# Substitutions in a minibinder against the autoproteolytic subunit of DNA polymerase V

The target is the autoproteolytic subunit of translesion error-prone DNA polymerase V from Bacteroidota, or possibly one domain of it. The starting design is a 73-residue minibinder with three strands and two helices, and it has no well-defined position on the target. All structures and binding outcomes here are computational predictions, not measured results.

Target sequence: MEEALKRRVLDIALPFVNTSIPAGFPTPALDYQEEEIDLSRILQPNPNSSFIIKVKGDSMTDANIPDGCMAVVDRSIRPGTGDIIVAALNGEYTVKRLVKAGRSWVLHPENAFYKPIVITEDCDFQVWGVVTAVIVDMRK

Starting binder sequence: GYLRVYLYELEKGDSKITLPVLMWFDKNGNPDKGYAHIYAYDDEKIAKKIYKKAKKMTPEEILEFFKELAKEQ

Predicted complex (target, then binder):
Amino acid sequence: MEEALKRRVLDIALPFVNTSIPAGFPTPALDYQEEEIDLSRILQPNPNSSFIIKVKGDSMTDANIPDGCMAVVDRSIRPGTGDIIVAALNGEYTVKRLVKAGRSWVLHPENAFYKPIVITEDCDFQVWGVVTAVIVDMRK
Amino acid sequence: GYLRVYLYELEKGDSKITLPVLMWFDKNGNPDKGYAHIYAYDDEKIAKKIYKKAKKMTPEEILEFFKELAKEQ
Repeated sequence: MEEALKRRVLDIALPFVNTSIPAGFPTPALDYQEEEIDLSRILQPNPNSSFIIKVKGDSMTDANIPDGCMAVVDRSIRPGTGDIIVAALNGEYTVKRLVKAGRSWVLHPENAFYKPIVITEDCDFQVWGVVTAVIVDMRK
Repeated sequence: GYLRVYLYELEKGDSKITLPVLMWFDKNGNPDKGYAHIYAYDDEKIAKKIYKKAKKMTPEEILEFFKELAKEQ
């Protein structure tokens, strides 16, 4: 049983964004010294349009997206209601669930201590991509 | 849809990264377009223990179990 599961080792290779970037850009996972991780077969991401960012903050913990984890983001996916997205909002990058509420789009946190944000025409809002996987560092 | 737990290993140089992976499937048994949760351990014994526990749980229990484990960082 256990050995059969080990033979499902998958070569997962996605580019890490390996640059030191100020607030508003994806931050590479320098702590891991990670080479490529090939998640394509498990998660069916598009490797030509996918990148990894580090999640900062606790607004998504109820979706099992904790502070400090890595999110795999696919720029080629058109975001829809229910998707978790990475977006720039008024000069700051954020990770939220995108929800259609009537005629309005809402950025919904997955933590009751945070308020939803209604996207209006006055917002400077740009979607970077849809989160397709979350990698949580469980080393202790 | 339904949730499955997998145990994957990735070798990098002299190290292994062991990945319990939570993946959603639709009613037809195809991987769901949602998002997967990948939990990275650097100790295979720990990762296998977590995997064996999670396999016995319901989907709701699995999600809460990993949520609590992640808080212990």

Each variant is made from, and compared with, the best design so far, called the reference. Substitutions are always in the binder.

## Y8V/I38W

Binder Tyr8, in the first strand, becomes a smaller valine, and Ile38, in the third, becomes a bulky tryptophan. Neither has known partners in the starting design. The calculation disfavors the variant. It too lacks a reliable pose, so contacts offer no explanation.

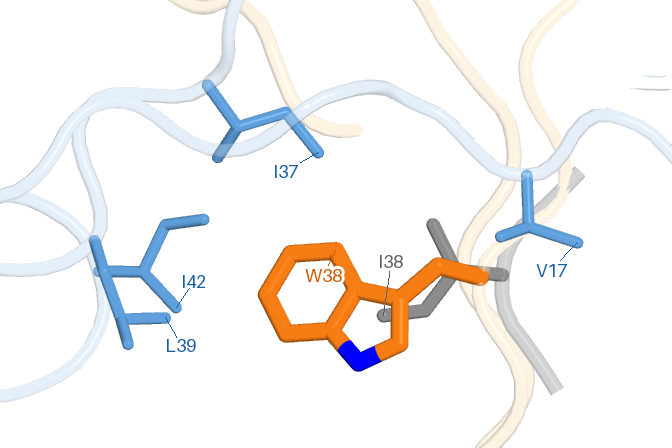
I38W near target Val17, Ile37, Leu39 and Ile42, with the old binder overlaid on the new pose; the old side chain is gray, the new one orange and the target blue. Dashes in these pictures mark polar contacts in a single prediction; the text goes by what most predictions agree on, which may be fewer bonds.

## K67E/E72Q

In the binder's second helix, the charge of Lys67 is reversed and that of Glu72 removed, again with no established contacts at stake. This pair is disfavored. The binder's placement remains uncertain, and no interaction can be blamed.

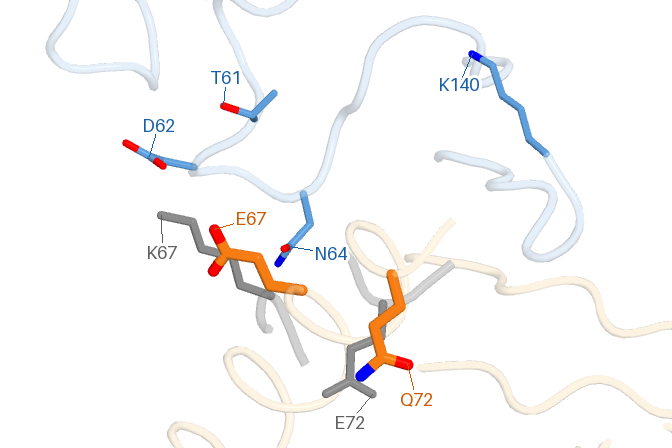
K67E and E72Q with target Thr61, Asp62, Asn64 and Lys140.

## A36L/E72V

Binder Ala36 in the third strand and Glu72 in the second helix, neither with a defined partner, become more hydrophobic. The calculation disfavors the result. The added nonpolar surface yields no dependable pose, and the starting design remains the reference.

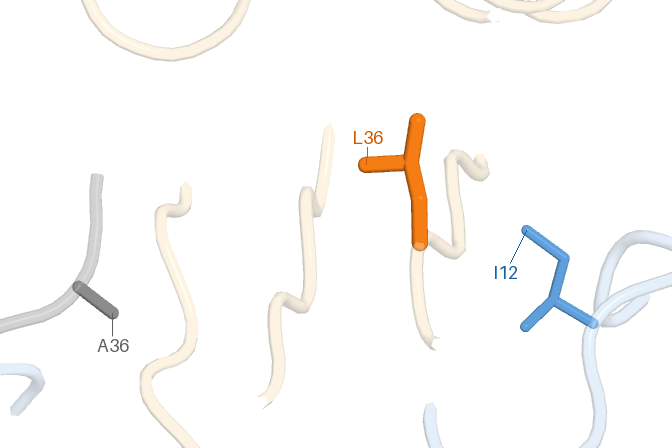
A36L near target Ile12, with the old binder overlaid on the new pose.

## H37L/Y41F

Two third-strand residues with no assigned contacts lose polar groups: His37 becomes leucine and Tyr41 phenylalanine. The variant is strongly favored and becomes the reference.

A defined pose now appears. Binder Leu37 rests against target Asn64 and Val134, and Phe41 against target Met138. The binder's third strand pairs, backbone to backbone, with the target segment from Thr132 to Arg139. Nonpolar side chains probably suit this largely hydrophobic stretch because they can be buried without stranding hydrogen-bonding groups. The share of each substitution is unknown.

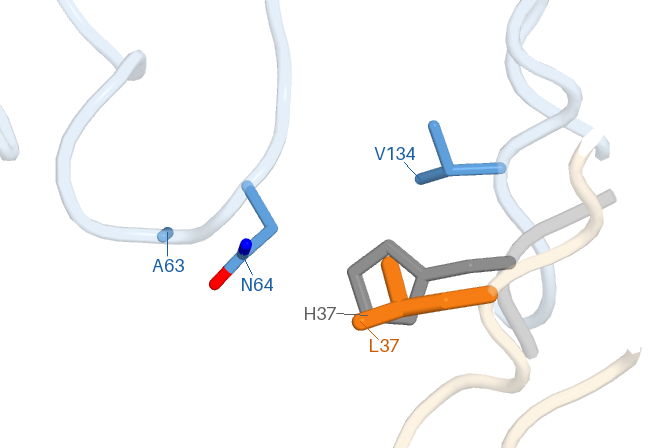
H37L with target Ala63, Asn64 and Val134.

## A36E/F66V

Binder Ala36 makes backbone hydrogen bonds with target Thr132 and Val134 and lies against Ala133. Phe66, in the second helix, only grazes target Asn64. Changing them to glutamate and valine is heavily disfavored, and the defined pose is lost. A carboxylate may be costly to bury beside the paired strands, and the smaller valine could weaken the binder's own packing.

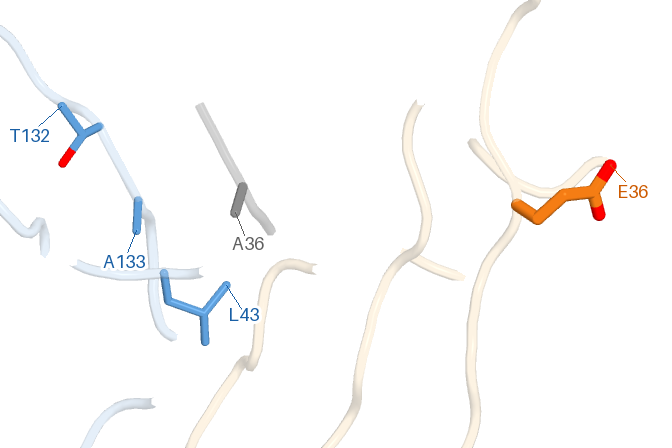
A36E near target Leu43, Thr132 and Ala133, with the variant overlaid on the reference pose.

## E9D/Y35H

Glu9, in the binder's first strand, has no persistent partner. Tyr35, in the loop before the third strand, covers target Ile65, Ile84, Val131, Thr132 and Val134 and hydrogen-bonds to the Ala63 backbone. The calculation strongly disfavors aspartate and histidine in their places.

Asp9 also finds no partner, and His35 keeps only target Thr132. The binder shifts, losing the backbone bond from its Ala40 to target Arg139. The more polar ring is plausibly a poor cover for this hydrophobic patch.

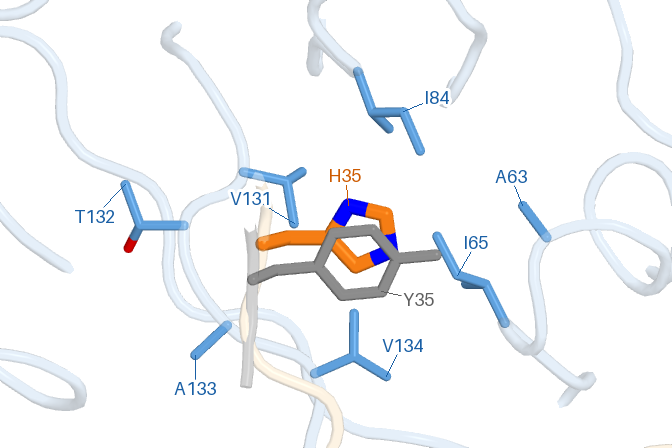
Y35H with target Ala63, Ile65, Ile84 and Val131 to Val134.

## I38A/F41I

Binder Ile38 contacts target Leu43 and Ile135 while its backbone pairs with Val134 and Val136; Phe41 leans on target Met138. The change to alanine and isoleucine is disfavored by a wide margin and leaves no reliable pose. Alanine retains the backbone groups but has less nonpolar surface and less preference for a strand, so the pairing probably needs side-chain support. Removing the ring at 41 may also contribute.

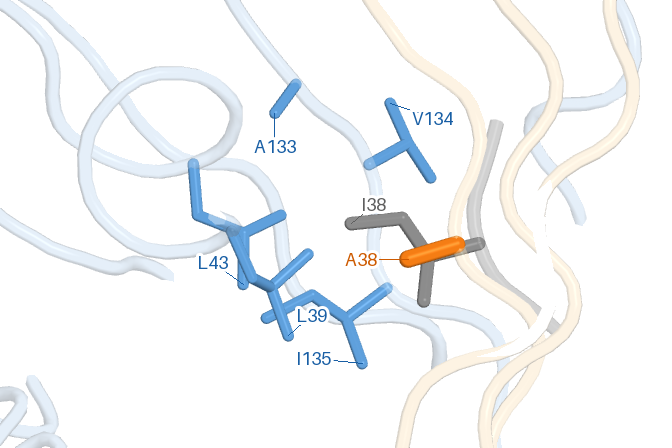
I38A with target Leu39, Leu43, Ala133, Val134 and Ile135.

## L10A/K67E

Leu10, in the binder's first strand, brushes target Leu39, and Lys67 forms a salt bridge with target Asp62. With alanine and glutamate here, the variant is strongly disfavored.

Ala10 has no lasting contact, and Glu67 merely skims target Thr61 and Asn64. The pose moves, and binder Ala40 loses its bond to target Arg139. Putting a negative charge near Asp62 is a likely cost, though the shortened leucine may matter too.

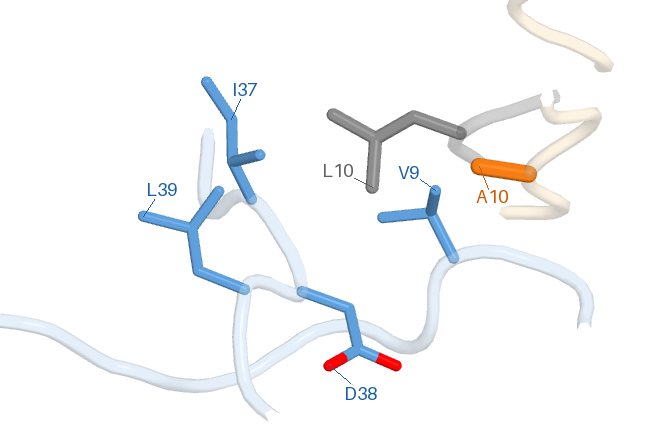
L10A with target Val9, Ile37, Asp38 and Leu39.

## E9Y/K12I

Two charged first-strand residues without stable target contacts, Glu9 and Lys12, become tyrosine and isoleucine. The calculation disfavors the exchange.

Tyr9 remains unengaged, while Ile12 reaches target Arg8 and binder Lys67 gains a contact with target Thr61. The shifted pose lacks the bond from binder Ala40 to target Arg139. The peripheral gains may not make up for disturbing the strand pairing.

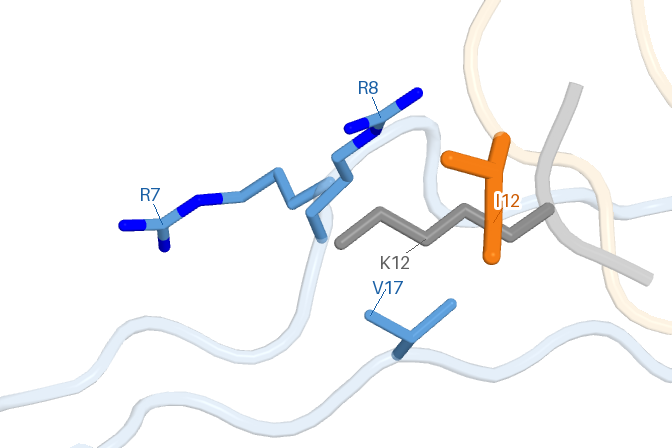
K12I near target Arg7, Arg8 and Val17, with the old binder overlaid on the new pose.

## K12H/A70Y

Binder Lys12, which has no regular partner, becomes histidine. Ala70, in the second helix and lightly touching target Pro66, Val136 and Met138, becomes tyrosine. This combination is heavily disfavored.

His12 stays out of contact, but Tyr70 presses against all three target residues and Lys140, and hydrogen-bonds to Lys140 and the Asp67 backbone. Meanwhile the binder moves, and its Ala40 again loses target Arg139. The large ring may wedge the partners out of their preferred fit: more local contacts need not mean a better design.

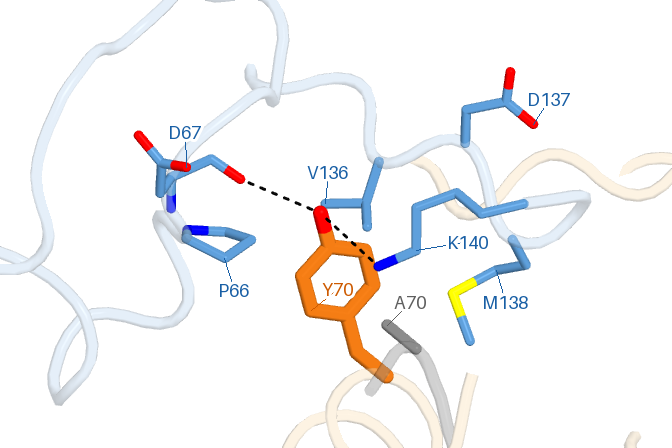
A70Y near target Pro66, Asp67, Val136 to Met138 and Lys140, with the old binder overlaid on the new pose.

## Y35F/L63I

Phenylalanine removes the hydroxyl from binder Tyr35, which bonds to target Ala63 and covers the patch around Ile84. Isoleucine replaces Leu63 of the second helix, which touches target Asn64 and hydrogen-bonds to it through the backbone. The calculation strongly disfavors the variant, and the pose becomes uncertain. A large ring may fit poorly here without its hydrogen bond, or the β-branched isoleucine may disturb the helix.

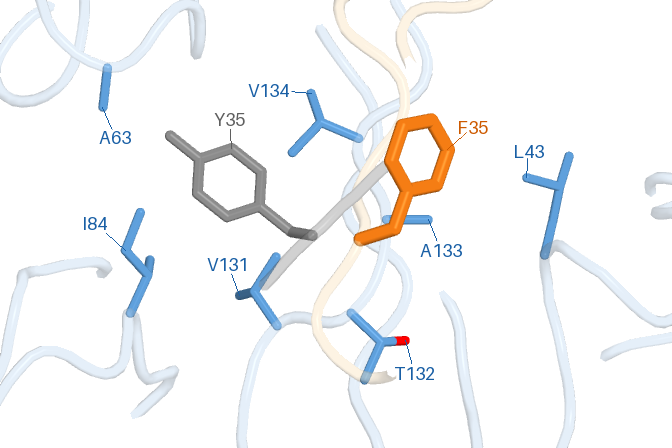
Y35F near target Ala63, Ile84 and Val131 to Val134, with the variant overlaid on the reference pose.

## Y35P/A36I

Proline replaces binder Tyr35, with its hydrophobic contacts and bond to target Ala63. Isoleucine replaces Ala36, which pairs with target Thr132 and Val134 and touches Ala133. The calculation favors this variant, making it the reference.

Pro35 nestles against target Ile84 and Val131 to Val134, so the tyrosine's hydrogen bond is dispensable in this setting. Ile36 keeps alanine's interactions and adds target Ile42. In the adjusted pose, binder Leu10 meets target Val17, Lys33 forms a salt bridge with target Asp83, and Gln73 touches target Lys140. Proline may stiffen the loop while isoleucine supports the strand and fills nonpolar space, but their effects cannot be separated.

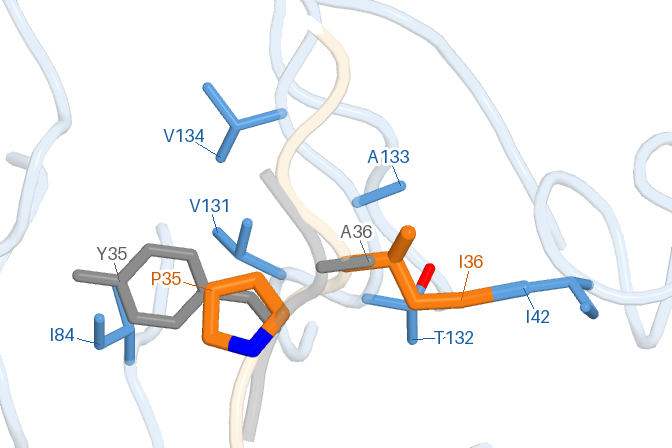
Y35P and A36I near target Ile42, Ile84 and Val131 to Val134, with the old binder overlaid on the new pose.

## L10I/K55R

Binder Leu10, now against target Pro15, Val17 and Leu39, becomes isoleucine. Lys55, in the first helix and without a steady partner, becomes arginine. The calculation has essentially no preference, so the reference stands. The pose shifts, Ile10 contacts target Ile12 instead, and Arg55 stays unengaged. One set of nonpolar contacts seems to serve about as well as the other.

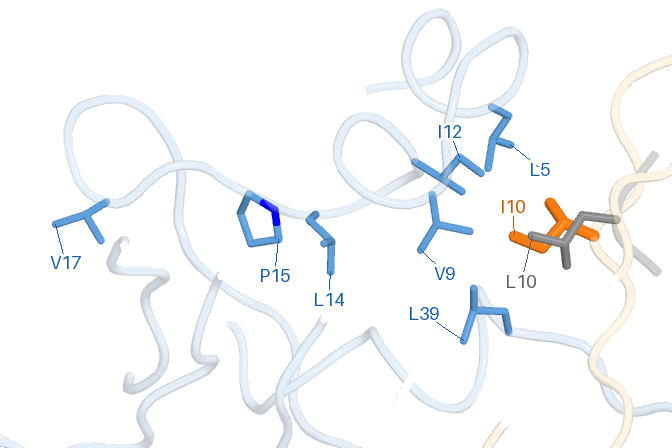
L10I with target Ile12, Pro15, Val17, Leu39 and nearby residues.

## Y6Q/A70V

Tyr6, in the binder's first strand, grazes target Asp31, while Ala70 lies loosely against target Pro66, Val136 and Met138. Glutamine and valine at these positions are neither favored nor disfavored overall, and are not retained.

Gln6 has no stable partner, and Val70 fits against target Pro66 and Met138. As the pose moves, binder Leu10, Pro35 and Gln73 lose target Val17, Val134 and Lys140, respectively. Position 70 appears to tolerate a modest increase in size, with gains and losses perhaps canceling.

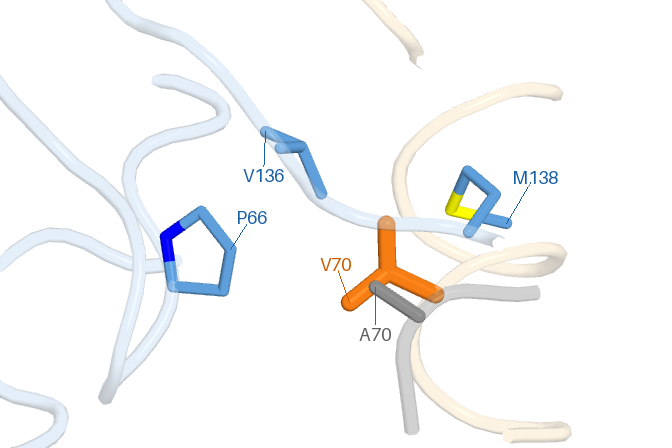
A70V with target Pro66, Val136 and Met138.

## A40W/K55R

Binder Ala40, in the third strand, becomes tryptophan; in the current reference it contributes only backbone bonds to target Val136 and Met138. The unengaged Lys55 becomes arginine. The variant is favored, and both substitutions enter the reference.

Trp40 keeps those bonds, adds one to target Arg139, and lays its ring against Ile135 and Arg139. The pose shifts, and binder Gln73 leaves target Lys140. The broad indole probably suits the nonpolar surface of isoleucine and the long arginine side chain. It is the likelier source of the gain, since Arg55 has no lasting contact and is also part of a neutral variant.

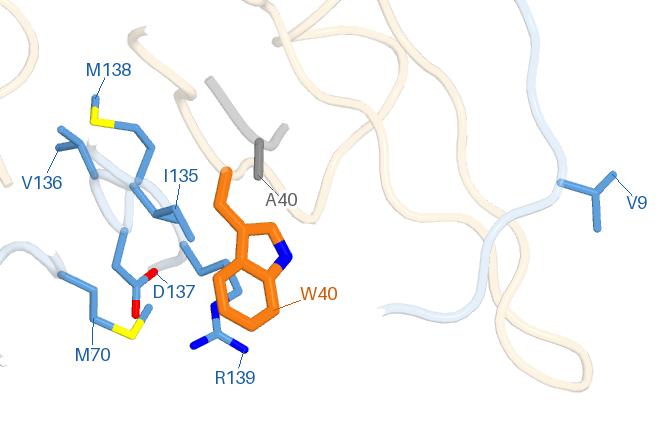
A40W with target Val9, Met70 and Ile135 to Arg139.

## Y6Q/K12F

Binder Tyr6 and Lys12, neither in sustained contact with the target in this reference, become glutamine and phenylalanine. The calculation strongly disfavors the pair. The pose changes, but neither new residue gains a partner, so contacts do not explain the result. Y6Q is tolerated in another combination, which casts some suspicion on K12F.

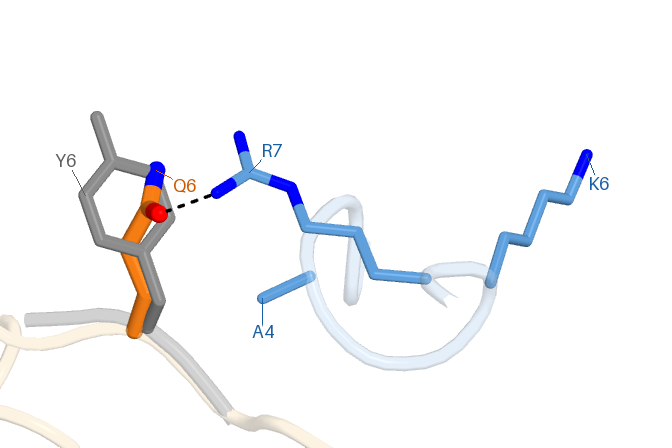
Y6Q with target Ala4, Lys6 and Arg7.

## L10I/K12F

Binder Leu10, resting on target Leu39, becomes isoleucine, and the partnerless Lys12 becomes phenylalanine. This variant is disfavored by the calculation.

Ile10 touches the target's Leu10 and Leu39, Phe12 finds no stable contact, and the shifted binder loses the packing of its Trp40 on target Ile135. Every variant replacing Lys12 is disfavored, although none changes it alone. The lysine may help by keeping an exposed position polar and charged.

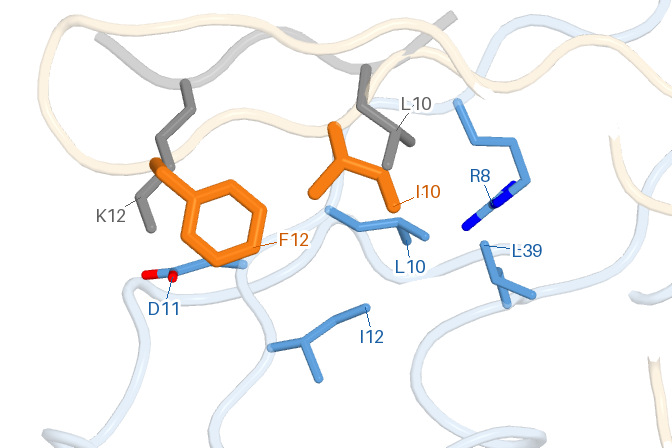
L10I and K12F with target Arg8, Leu10, Asp11, Ile12 and Leu39.

## The resulting design

The best design carries Y35P/A36I/H37L/A40W/Y41F/K55R. The calculation strongly favors it over the start and predicts its interface with confidence.

Final binder sequence: GYLRVYLYELEKGDSKITLPVLMWFDKNGNPDKGPILIYWFDDEKIAKKIYKKARKMTPEEILEFFKELAKEQ

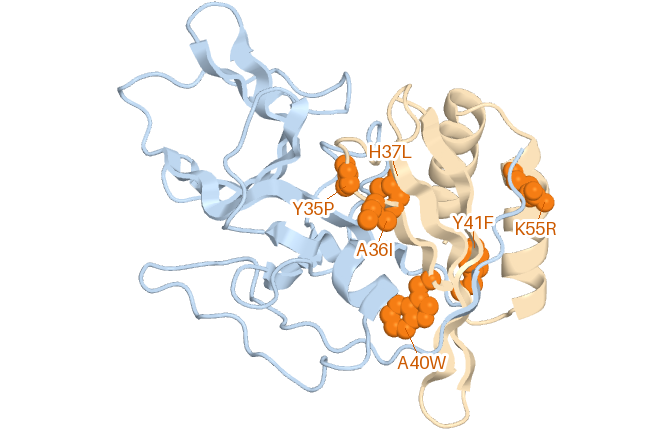
The final complex, with the target pale blue, the binder pale orange and the side chains that differ from the start as orange spheres.

## What the target wants from a binder

The predictions favor a binder strand that pairs with the target backbone from Thr132 to Arg139, through binder positions 36, 38 and 40, and is supported by hydrophobic side chains. Compact Pro35 covers target Ile84 and Val131. Aliphatic Ile36, Leu37 and Ile38 meet target Ile42, Val134 and the Leu43–Ile135 pair, respectively. Aromatic residues finish the strand, with Tyr39 on target Val136 and Met138, Trp40 on Ile135 and Arg139, and Phe41 on Met138.

Around this core, the favored design places binder Tyr8 and Leu10 on target Leu39, Leu63 on target Asn64, and a small residue at 70 beside target Pro66. Binder Lys33 and Lys67 supply positive charges opposite target Asp83 and Asp62.

Because substitutions come in pairs, the cautions are inferences. The predictions argue against histidine or phenylalanine at binder position 35, an acid at 36 or 67, trimming the side chains at 38 and 41, a bulky ring at 70, and replacing Lys12. They favor nonpolar surface that reinforces the strand pairing over extra contacts at its margins.